Tuning an antibody against a DEAD/DEAH box helicase

The target is a DEAD/DEAH box helicase from Actinomycetes, possibly just one of its domains: MVLAAADPANAYGAALPWPEPPEGAGHKPGRKAGSLVVLVDGDLTLYMERGGKTLLAWPTDPEDPSLRAAAEALANAARAGALGTVTVERTNGVSALTSPLGRALESAGFNATPRGLRLRA

The starting design is an antibody Fv, with each chain numbered sequentially: VH: QVQLQQSGPELVRPGVSVKISCKGSGYTFTKYEIHWVKQSHAKSLEWIGVFDPKEGDTNYNQKFKGRATMTVDKSSSTAYMELARLTSEDSAIYYCARVPPGLPYKKRDEYWGQGTSVTVSS VL: DIVLTQSPASLAVSLGQRATISCRASESIVRRGIEQLNWFQQKPGQPPKLLISAASTLQSGVPARFIGSGSGTDFSLNIHPVEEDDTAMYFCQQNYQYPLTFGGGTKLEIK

The predicted pose of the binder on its target:
Amino acid sequence: MVLAAADPANAYGAALPWPEPPEGAGHKPGRKAGSLVVLVDGDLTLYMERGGKTLLAWPTDPEDPSLRAAAEALANAARAGALGTVTVERTNGVSALTSPLGRALESAGFNATPRGLRLRA
Amino acid sequence: QVQLQQSGPELVRPGVSVKISCKGSGYTFTKYEIHWVKQSHAKSLEWIGVFDPKEGDTNYNQKFKGRATMTVDKSSSTAYMELARLTSEDSAIYYCARVPPGLPYKKRDEYWGQGTSVTVSS
Amino acid sequence: DIVLTQSPASLAVSLGQRATISCRASESIVRRGIEQLNWFQQKPGQPPKLLISAASTLQSGVPARFIGSGSGTDFSLNIHPVEEDDTAMYFCQQNYQYPLTFGGGTKLEIK
Repeated sequence: MVLAAADPANAYGAALPWPEPPEGAGHKPGRKAGSLVVLVDGDLTLYMERGGKTLLAWPTDPEDPSLRAAAEALANAARAGALGTVTVERTNGVSALTSPLGRALESAGFNATPRGLRLRA
Repeated sequence: QVQLQQSGPELVRPGVSVKISCKGSGYTFTKYEIHWVKQSHAKSLEWIGVFDPKEGDTNYNQKFKGRATMTVDKSSSTAYMELARLTSEDSAIYYCARVPPGLPYKKRDEYWGQGTSVTVSS
Repeated sequence: DIVLTQSPASLAVSLGQRATISCRASESIVRRGIEQLNWFQQKPGQPPKLLISAASTLQSGVPARFIGSGSGTDFSLNIHPVEEDDTAMYFCQQNYQYPLTFGGGTKLEIK
């Protein structure tokens, strides 16, 4: 489920604390305008900053099914036109092109470009 | 027939810039990336960067960032690489290459220009 | 940056024999099950020419006596039988991540 970070249906940063940012991320999640969360079975799985360039991903295991489910949800939202064109450049502070989330995004239909992983509306 | 025709040799003094052209023909220019590669006198190859003409996306080797500038002119199917503040270490042959977009891929439909010799002497 | 280490730096092989060139990457260069290692041949006065992509995929017009193999971090190019026309520099290159990098090269000479 893809929600605005400030959406009342998102409990994180309101009724629930934000989880600790993934190690090396360099920024924190927040209920900011233009930011999104991806929840899998109610669990915070991804946080996307406004503009879609930088993501936080809490699952670190490349084989985690929630990582794949979250990547597919994000891709579906982008294809549906809800996000416009999305280019993910960094995940957890490192290049998206070689990260575990990056692999999940490629499987969900994002294409590698010199700038990052892109999916068009 | 795919061809990449590069501009001719350059002899320049230290501290100036050089701009090398790479004209593509025989294919749809915007469907492929253009890569730039330096080959020094010692035969070593260094990747300078990539330009994707479709979206204007670039990626530069950090060693050349701030000195190398890649541009294209879509109307003439020509790529350019400008290298600034030249020193004798920049004396080399510079190649452009047409490379399929994206990673990963099994086949590569890759073509190289003939090279442009740049000599920096005082 | 991914470092590619080629060996040997120079190789002299008799006509008709086997030449083996190795390339070791400083980390795994496999993406979605595809080895991101390419082999180039460069004859004097010419640009590099792509021989093999994805560790083992032969390019169009390249003789079948060029055989690429390996996975993960260890790769090789075998040329058998070696012919006069094979006198050249050979480079491996990775296209797994930016910056793209090349091996230091191997000079092949025919005795």

All structures and binding outcomes here are computed, not measured.

The first variant, heavy-chain G102Y with light-chain R31L, is predicted to bind far worse than the starting design. Heavy-chain Gly102 in CDR-H3 only grazes the target's Ala112, while light-chain Arg31 in CDR-L1 makes a hydrogen bond to the backbone of target Leu97 and a salt bridge with Glu106. Leucine can make neither. The variant cannot be placed reliably on the target, so there are no new contacts to say which substitution is responsible.

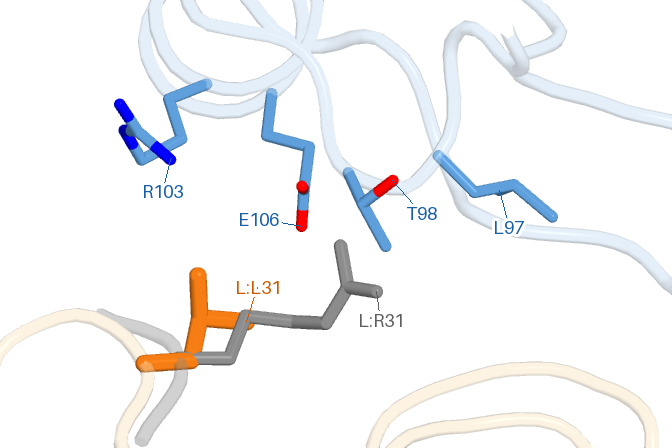
Light-chain R31L near target Leu97, Thr98, Arg103 and Glu106, with the variant laid onto the earlier pose, the old side chain gray, the new one orange and target residues blue. Throughout, dashed lines are the polar contacts of just the one model drawn; the description keeps to bonds found in a majority of the models.

Our model suggests that heavy-chain E33W with light-chain R31L enhances recognition of the target. In CDR-H1, Glu33 hardly reaches target Pro114, whereas the broad ring of Trp33 lies against Ala112, Thr113 and Pro114, a small, uncharged patch that plausibly suits an aromatic group. Light-chain Leu31 rests on target Thr98, and its neighbor Arg32 picks up the hydrogen bond to Leu97 and touches Arg103. Arg32 fits less snugly against Glu106 but keeps its salt bridge there, while heavy-chain Asp57 loses one with target Arg115. The credit cannot be divided, and both substitutions are carried forward.

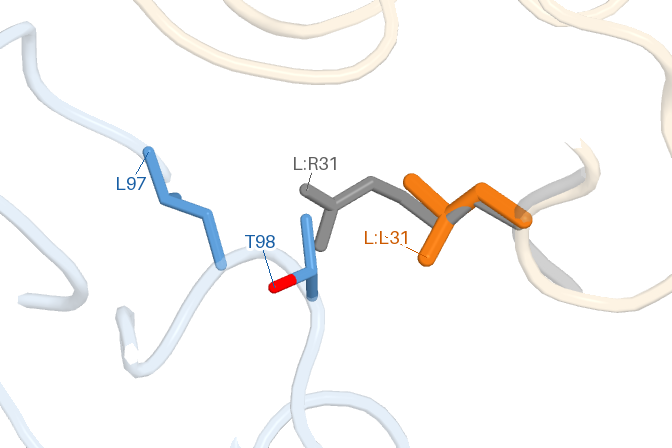
Light-chain R31L beside target Leu97 and Thr98, with the old binder laid onto the new pose.

Carrying heavy-chain K31E/G56D, the binder forms a predicted interaction that roughly matches that of the best design so far. These CDR-H1 and CDR-H2 positions make no lasting contact with the target before or after, so the added negative charge seems to find no partner. Neither substitution is kept.

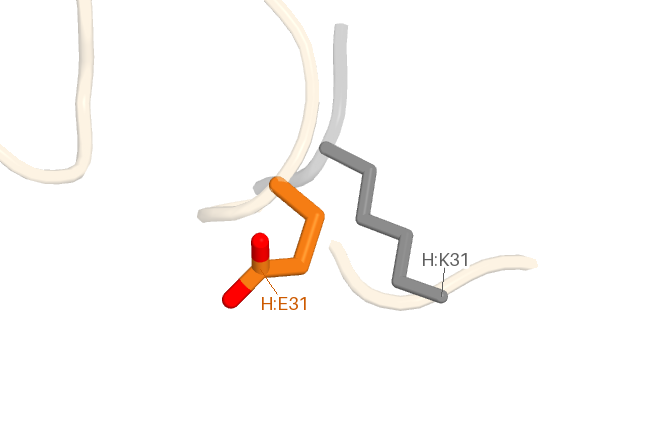
Heavy-chain K31E, with no target residue close enough to be drawn.

Versus the best design so far, light-chain Y96N is predicted to bind about equally well. Tyr96 in CDR-L3 leans on target Thr98, which the smaller asparagine only brushes. That contact apparently contributes little, and the tyrosine stays.

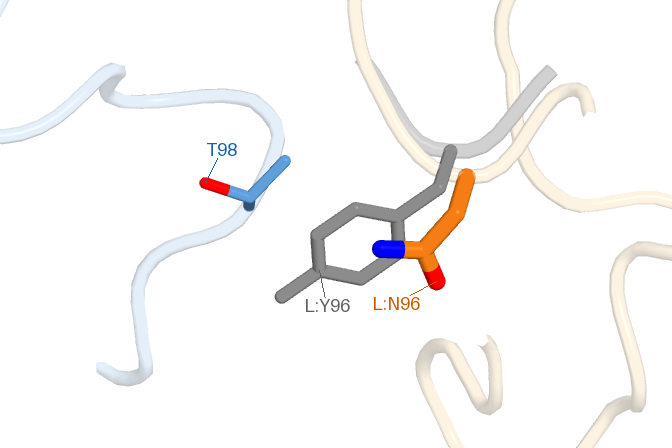
Light-chain Y96N beside target Thr98.

Our model suggests that heavy-chain T58V with light-chain Y98R severely hinders recognition. Heavy-chain Thr58 only skims target Pro114 and Arg115, but light-chain Tyr98 in CDR-L3 sits against Pro114. The variant has no dependable pose. Aromatic rings pair well with proline, so trading one for a flexible positive charge is the likelier cause, though this pair cannot prove it. Both are dropped.

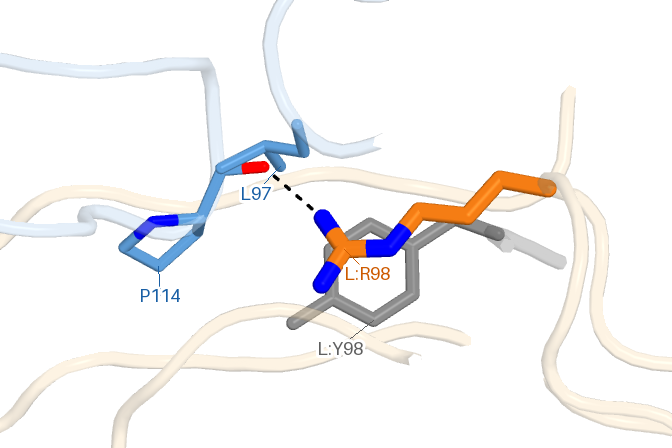
Light-chain Y98R near target Leu97 and Pro114.

With heavy-chain N59P, the modelled interaction is far weaker than that of the best design so far. Asn59 in CDR-H2 both touches target Pro114 and forms a hydrogen bond to its backbone. Proline cannot donate that bond and also constrains the antibody's own backbone. Either effect could explain why the model no longer settles on a pose, and Asn59 is retained.

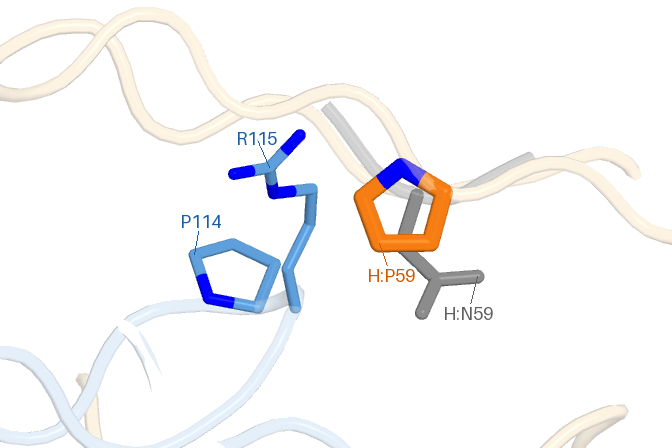
Heavy-chain N59P near target Pro114 and Arg115.

Versus the best design so far, heavy-chain G102Y/Y105S with light-chain E35Q is predicted to bind better. Where glycine had no side chain to offer, heavy-chain Tyr102 lays a ring against Leu97 on a target helix. The other two positions stay clear of the target throughout. The new hydrophobic contact is the visible gain, but indirect help from the other substitutions is possible, and all three are kept. The design now contains both substitutions from the first variant, a reminder that their effect depends on the surrounding sequence.

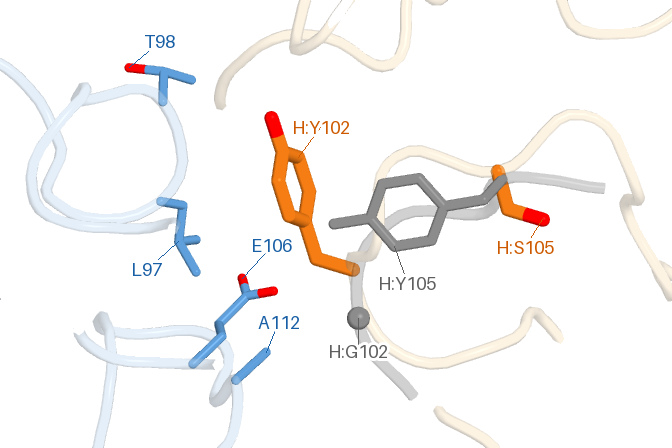
Heavy-chain G102Y/Y105S with target Leu97, Thr98, Glu106 and Ala112.

Our model suggests that heavy-chain N59E/Y102N with light-chain R32P greatly hinders recognition. Heavy-chain Glu59 still touches target Pro114 but cannot donate the backbone hydrogen bond, and Asn102 scarcely reaches Leu97. Light-chain Pro32 gives up the arginine's contact with target Arg103 and its salt bridge with Glu106, while light-chain Tyr96 and Tyr98 lose their contacts too. Heavy-chain Asp57 regains its salt bridge with target Arg115 and Glu55 meets Thr113, apparently too little to offset such widespread losses. The variant is set aside.

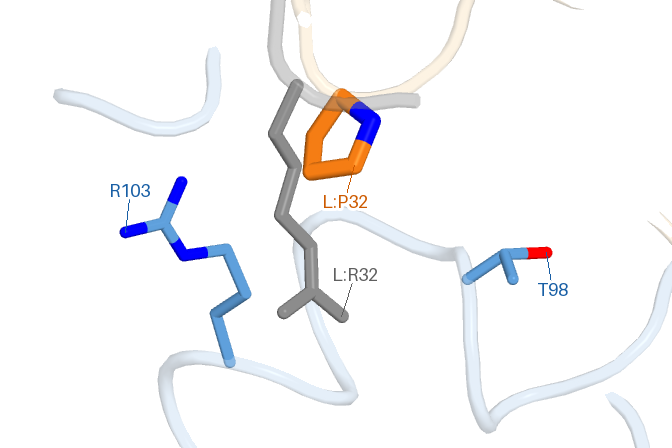
Light-chain R32P near target Thr98 and Arg103, with the old binder laid onto the new pose.

Carrying heavy-chain D57G/Y102L, the binder is expected to interact far more weakly than the best design so far. Asp57 in CDR-H2 lies against target Pro114 and Arg115 and pairs with Arg118, and glycine removes that side chain altogether. Leucine at heavy-chain 102 is still hydrophobic but lacks the ring that meets target Leu97. No reliable pose emerges to separate the two effects, and neither substitution is kept.

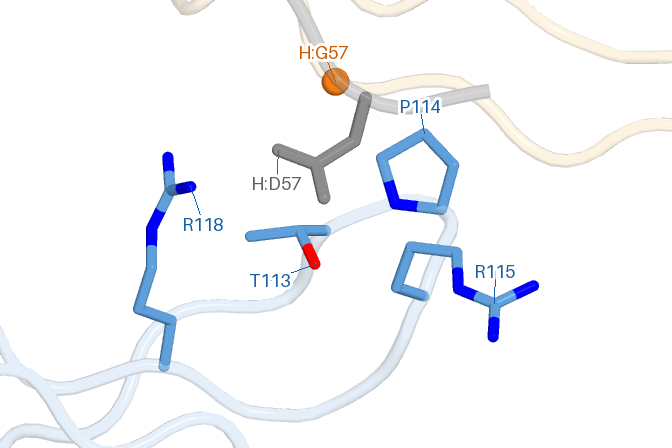
Heavy-chain D57G near target Thr113, Pro114, Arg115 and Arg118.

Versus the best design so far, heavy-chain L103S is predicted to bind better. Leu103 in CDR-H3 makes only glancing contact with target Glu106, and serine makes no steady contact, so the contacts do not explain the gain. Perhaps a small polar residue is more comfortable than a greasy one near that charge. Ser103 is carried forward.

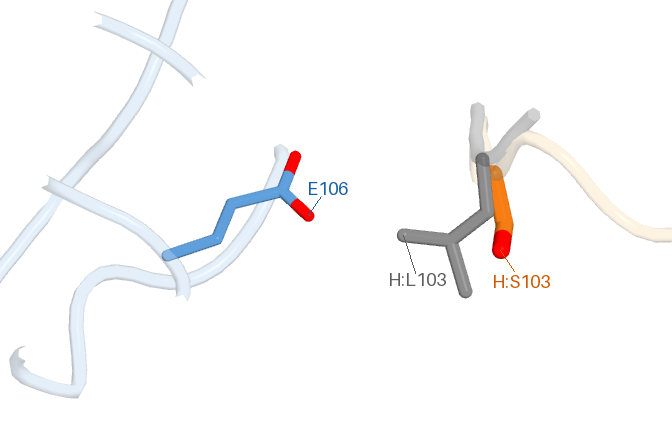
Heavy-chain L103S near target Glu106.

Our model suggests that heavy-chain D52A with light-chain L31P/Y98M strongly hinders recognition. Heavy-chain Ala52 preserves the aspartate's contact with target Pro114, but light-chain Met98 only brushes that proline, and Pro31 lets go of target Thr98. The pose shifts, and light-chain Arg32 loses both Arg103 and Glu106 on the target, perhaps because the adjacent proline reshapes CDR-L1. New contacts from heavy-chain Asp57 to target Thr113, and from heavy-chain Tyr102 and light-chain Tyr96 to target Thr98, do not appear to compensate. All three substitutions are discarded.

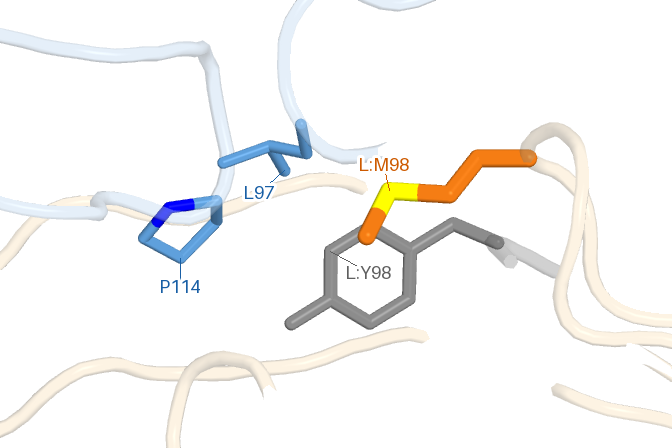
Light-chain Y98M near target Leu97 and Pro114.

With heavy-chain Y102R and light-chain R32T, the predicted interaction is weaker than that of the best design so far. Heavy-chain Arg102 keeps the contact with target Leu97 and also reaches Ala112. Light-chain Thr32 still touches target Arg103 but has no charge to pair with Glu106. The missing salt bridge is the clearest loss, although either substitution could contribute, and neither is kept.

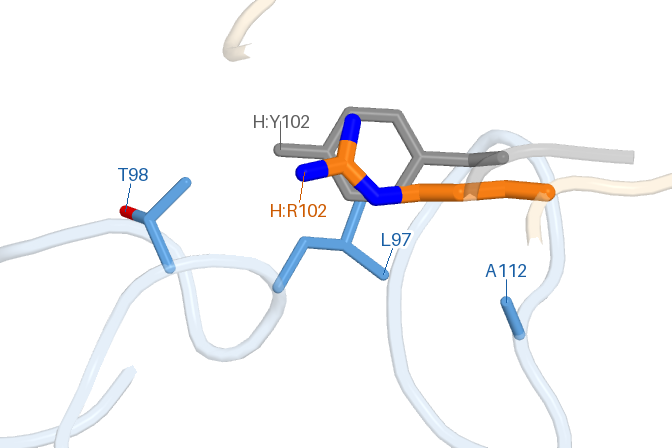
Heavy-chain Y102R near target Leu97, Thr98 and Ala112.

Versus the best design so far, light-chain R32I alone is predicted to bind worse. Isoleucine also keeps the contact with target Arg103 and forfeits the salt bridge with Glu106. Heavy-chain Asp57 and Tyr102 gain contacts with target Thr113 and Thr98, respectively, without rescuing it. With the position now isolated, the positive charge looks like the valuable feature, and Arg32 stays.

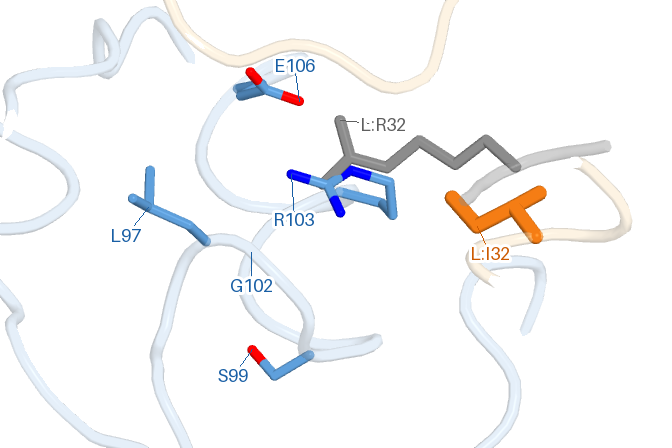
Light-chain R32I among target Leu97, Ser99, Gly102, Arg103 and Glu106.

Our model suggests that heavy-chain T58I leaves recognition about the same. Both side chains only skim target Pro114 and Arg115, though neighboring heavy-chain Asp57 gains a contact with Thr113. It is not adopted, but tolerance of a similar branched, nonpolar residue here strengthens the suspicion that light-chain Y98R caused the earlier drop alongside heavy-chain T58V.

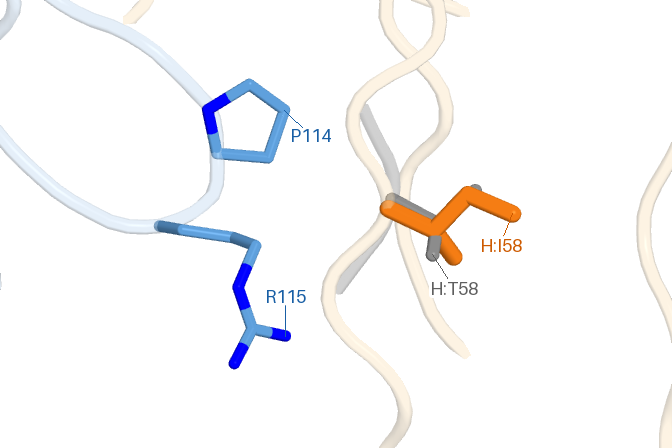
Heavy-chain T58I near target Pro114 and Arg115.

Carrying heavy-chain D52Y/E55Y, the binder has a far weaker predicted interaction than the best design so far. In CDR-H2, Asp52 sits against target Pro114 and Glu55 forms a salt bridge with Arg120. Both tyrosines instead land on target Thr98, in a different pose. Added bulk and lost negative charge probably spoil the fit to this arginine-rich part of the target, and the pair is dropped.

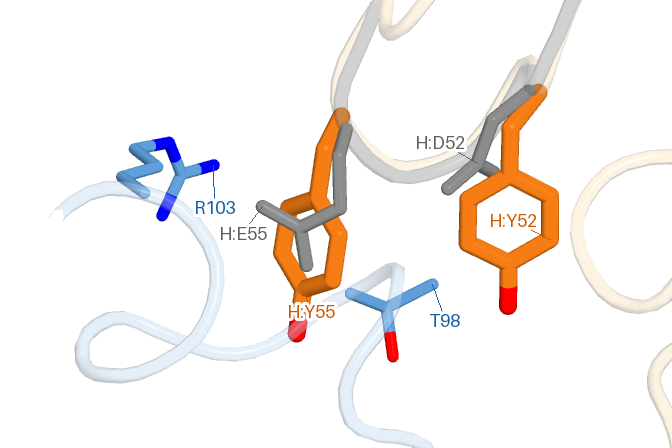
Heavy-chain D52Y/E55Y near target Thr98 and Arg103, with the old binder laid onto the new pose.

The best design overall carries heavy-chain E33W/G102Y/L103S/Y105S and light-chain R31L/E35Q. It has a confidently modelled interface and is predicted to bind far better than the starting design: VH: QVQLQQSGPELVRPGVSVKISCKGSGYTFTKYWIHWVKQSHAKSLEWIGVFDPKEGDTNYNQKFKGRATMTVDKSSSTAYMELARLTSEDSAIYYCARVPPYSPSKKRDEYWGQGTSVTVSS VL: DIVLTQSPASLAVSLGQRATISCRASESIVLRGIQQLNWFQQKPGQPPKLLISAASTLQSGVPARFIGSGSGTDFSLNIHPVEEDDTAMYFCQQNYQYPLTFGGGTKLEIK

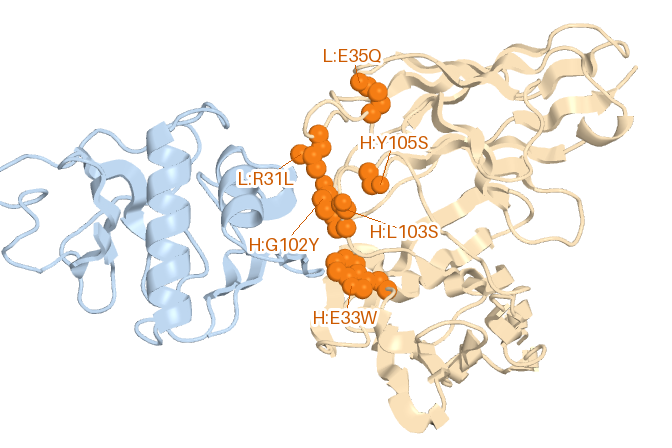
The whole final complex, with the target pale blue, the binder pale orange and side chains that differ from the start as orange spheres.

The predictions favor a binder that surrounds the target's Pro114 loop. Heavy-chain Trp33 and light-chain Tyr98 supply aromatic rings, heavy-chain Val50 and Asp52 add compact contacts, and heavy-chain Asn59 supplies a hydrogen bond to the backbone. Alongside them, acidic heavy-chain Glu55 and Asp57 meet the target's Arg120 and Arg118.

On the target's helical surface, the favored design covers Leu97 with heavy-chain Tyr102 and Thr98 with light-chain Leu31, and pairs Glu106 with a positive charge at light-chain 32. A small polar residue is preferred to leucine at heavy-chain 103, while heavy-chain 58 and light-chain 96 allow some latitude. The predictions argue against neutralizing light-chain Arg32 or putting proline at heavy-chain 59. With less certainty, since these changes came in combinations, they also discourage prolines at light-chain 31 and 32, replacing light-chain Tyr98, and trading the CDR-H2 acids for glycine or bulky rings.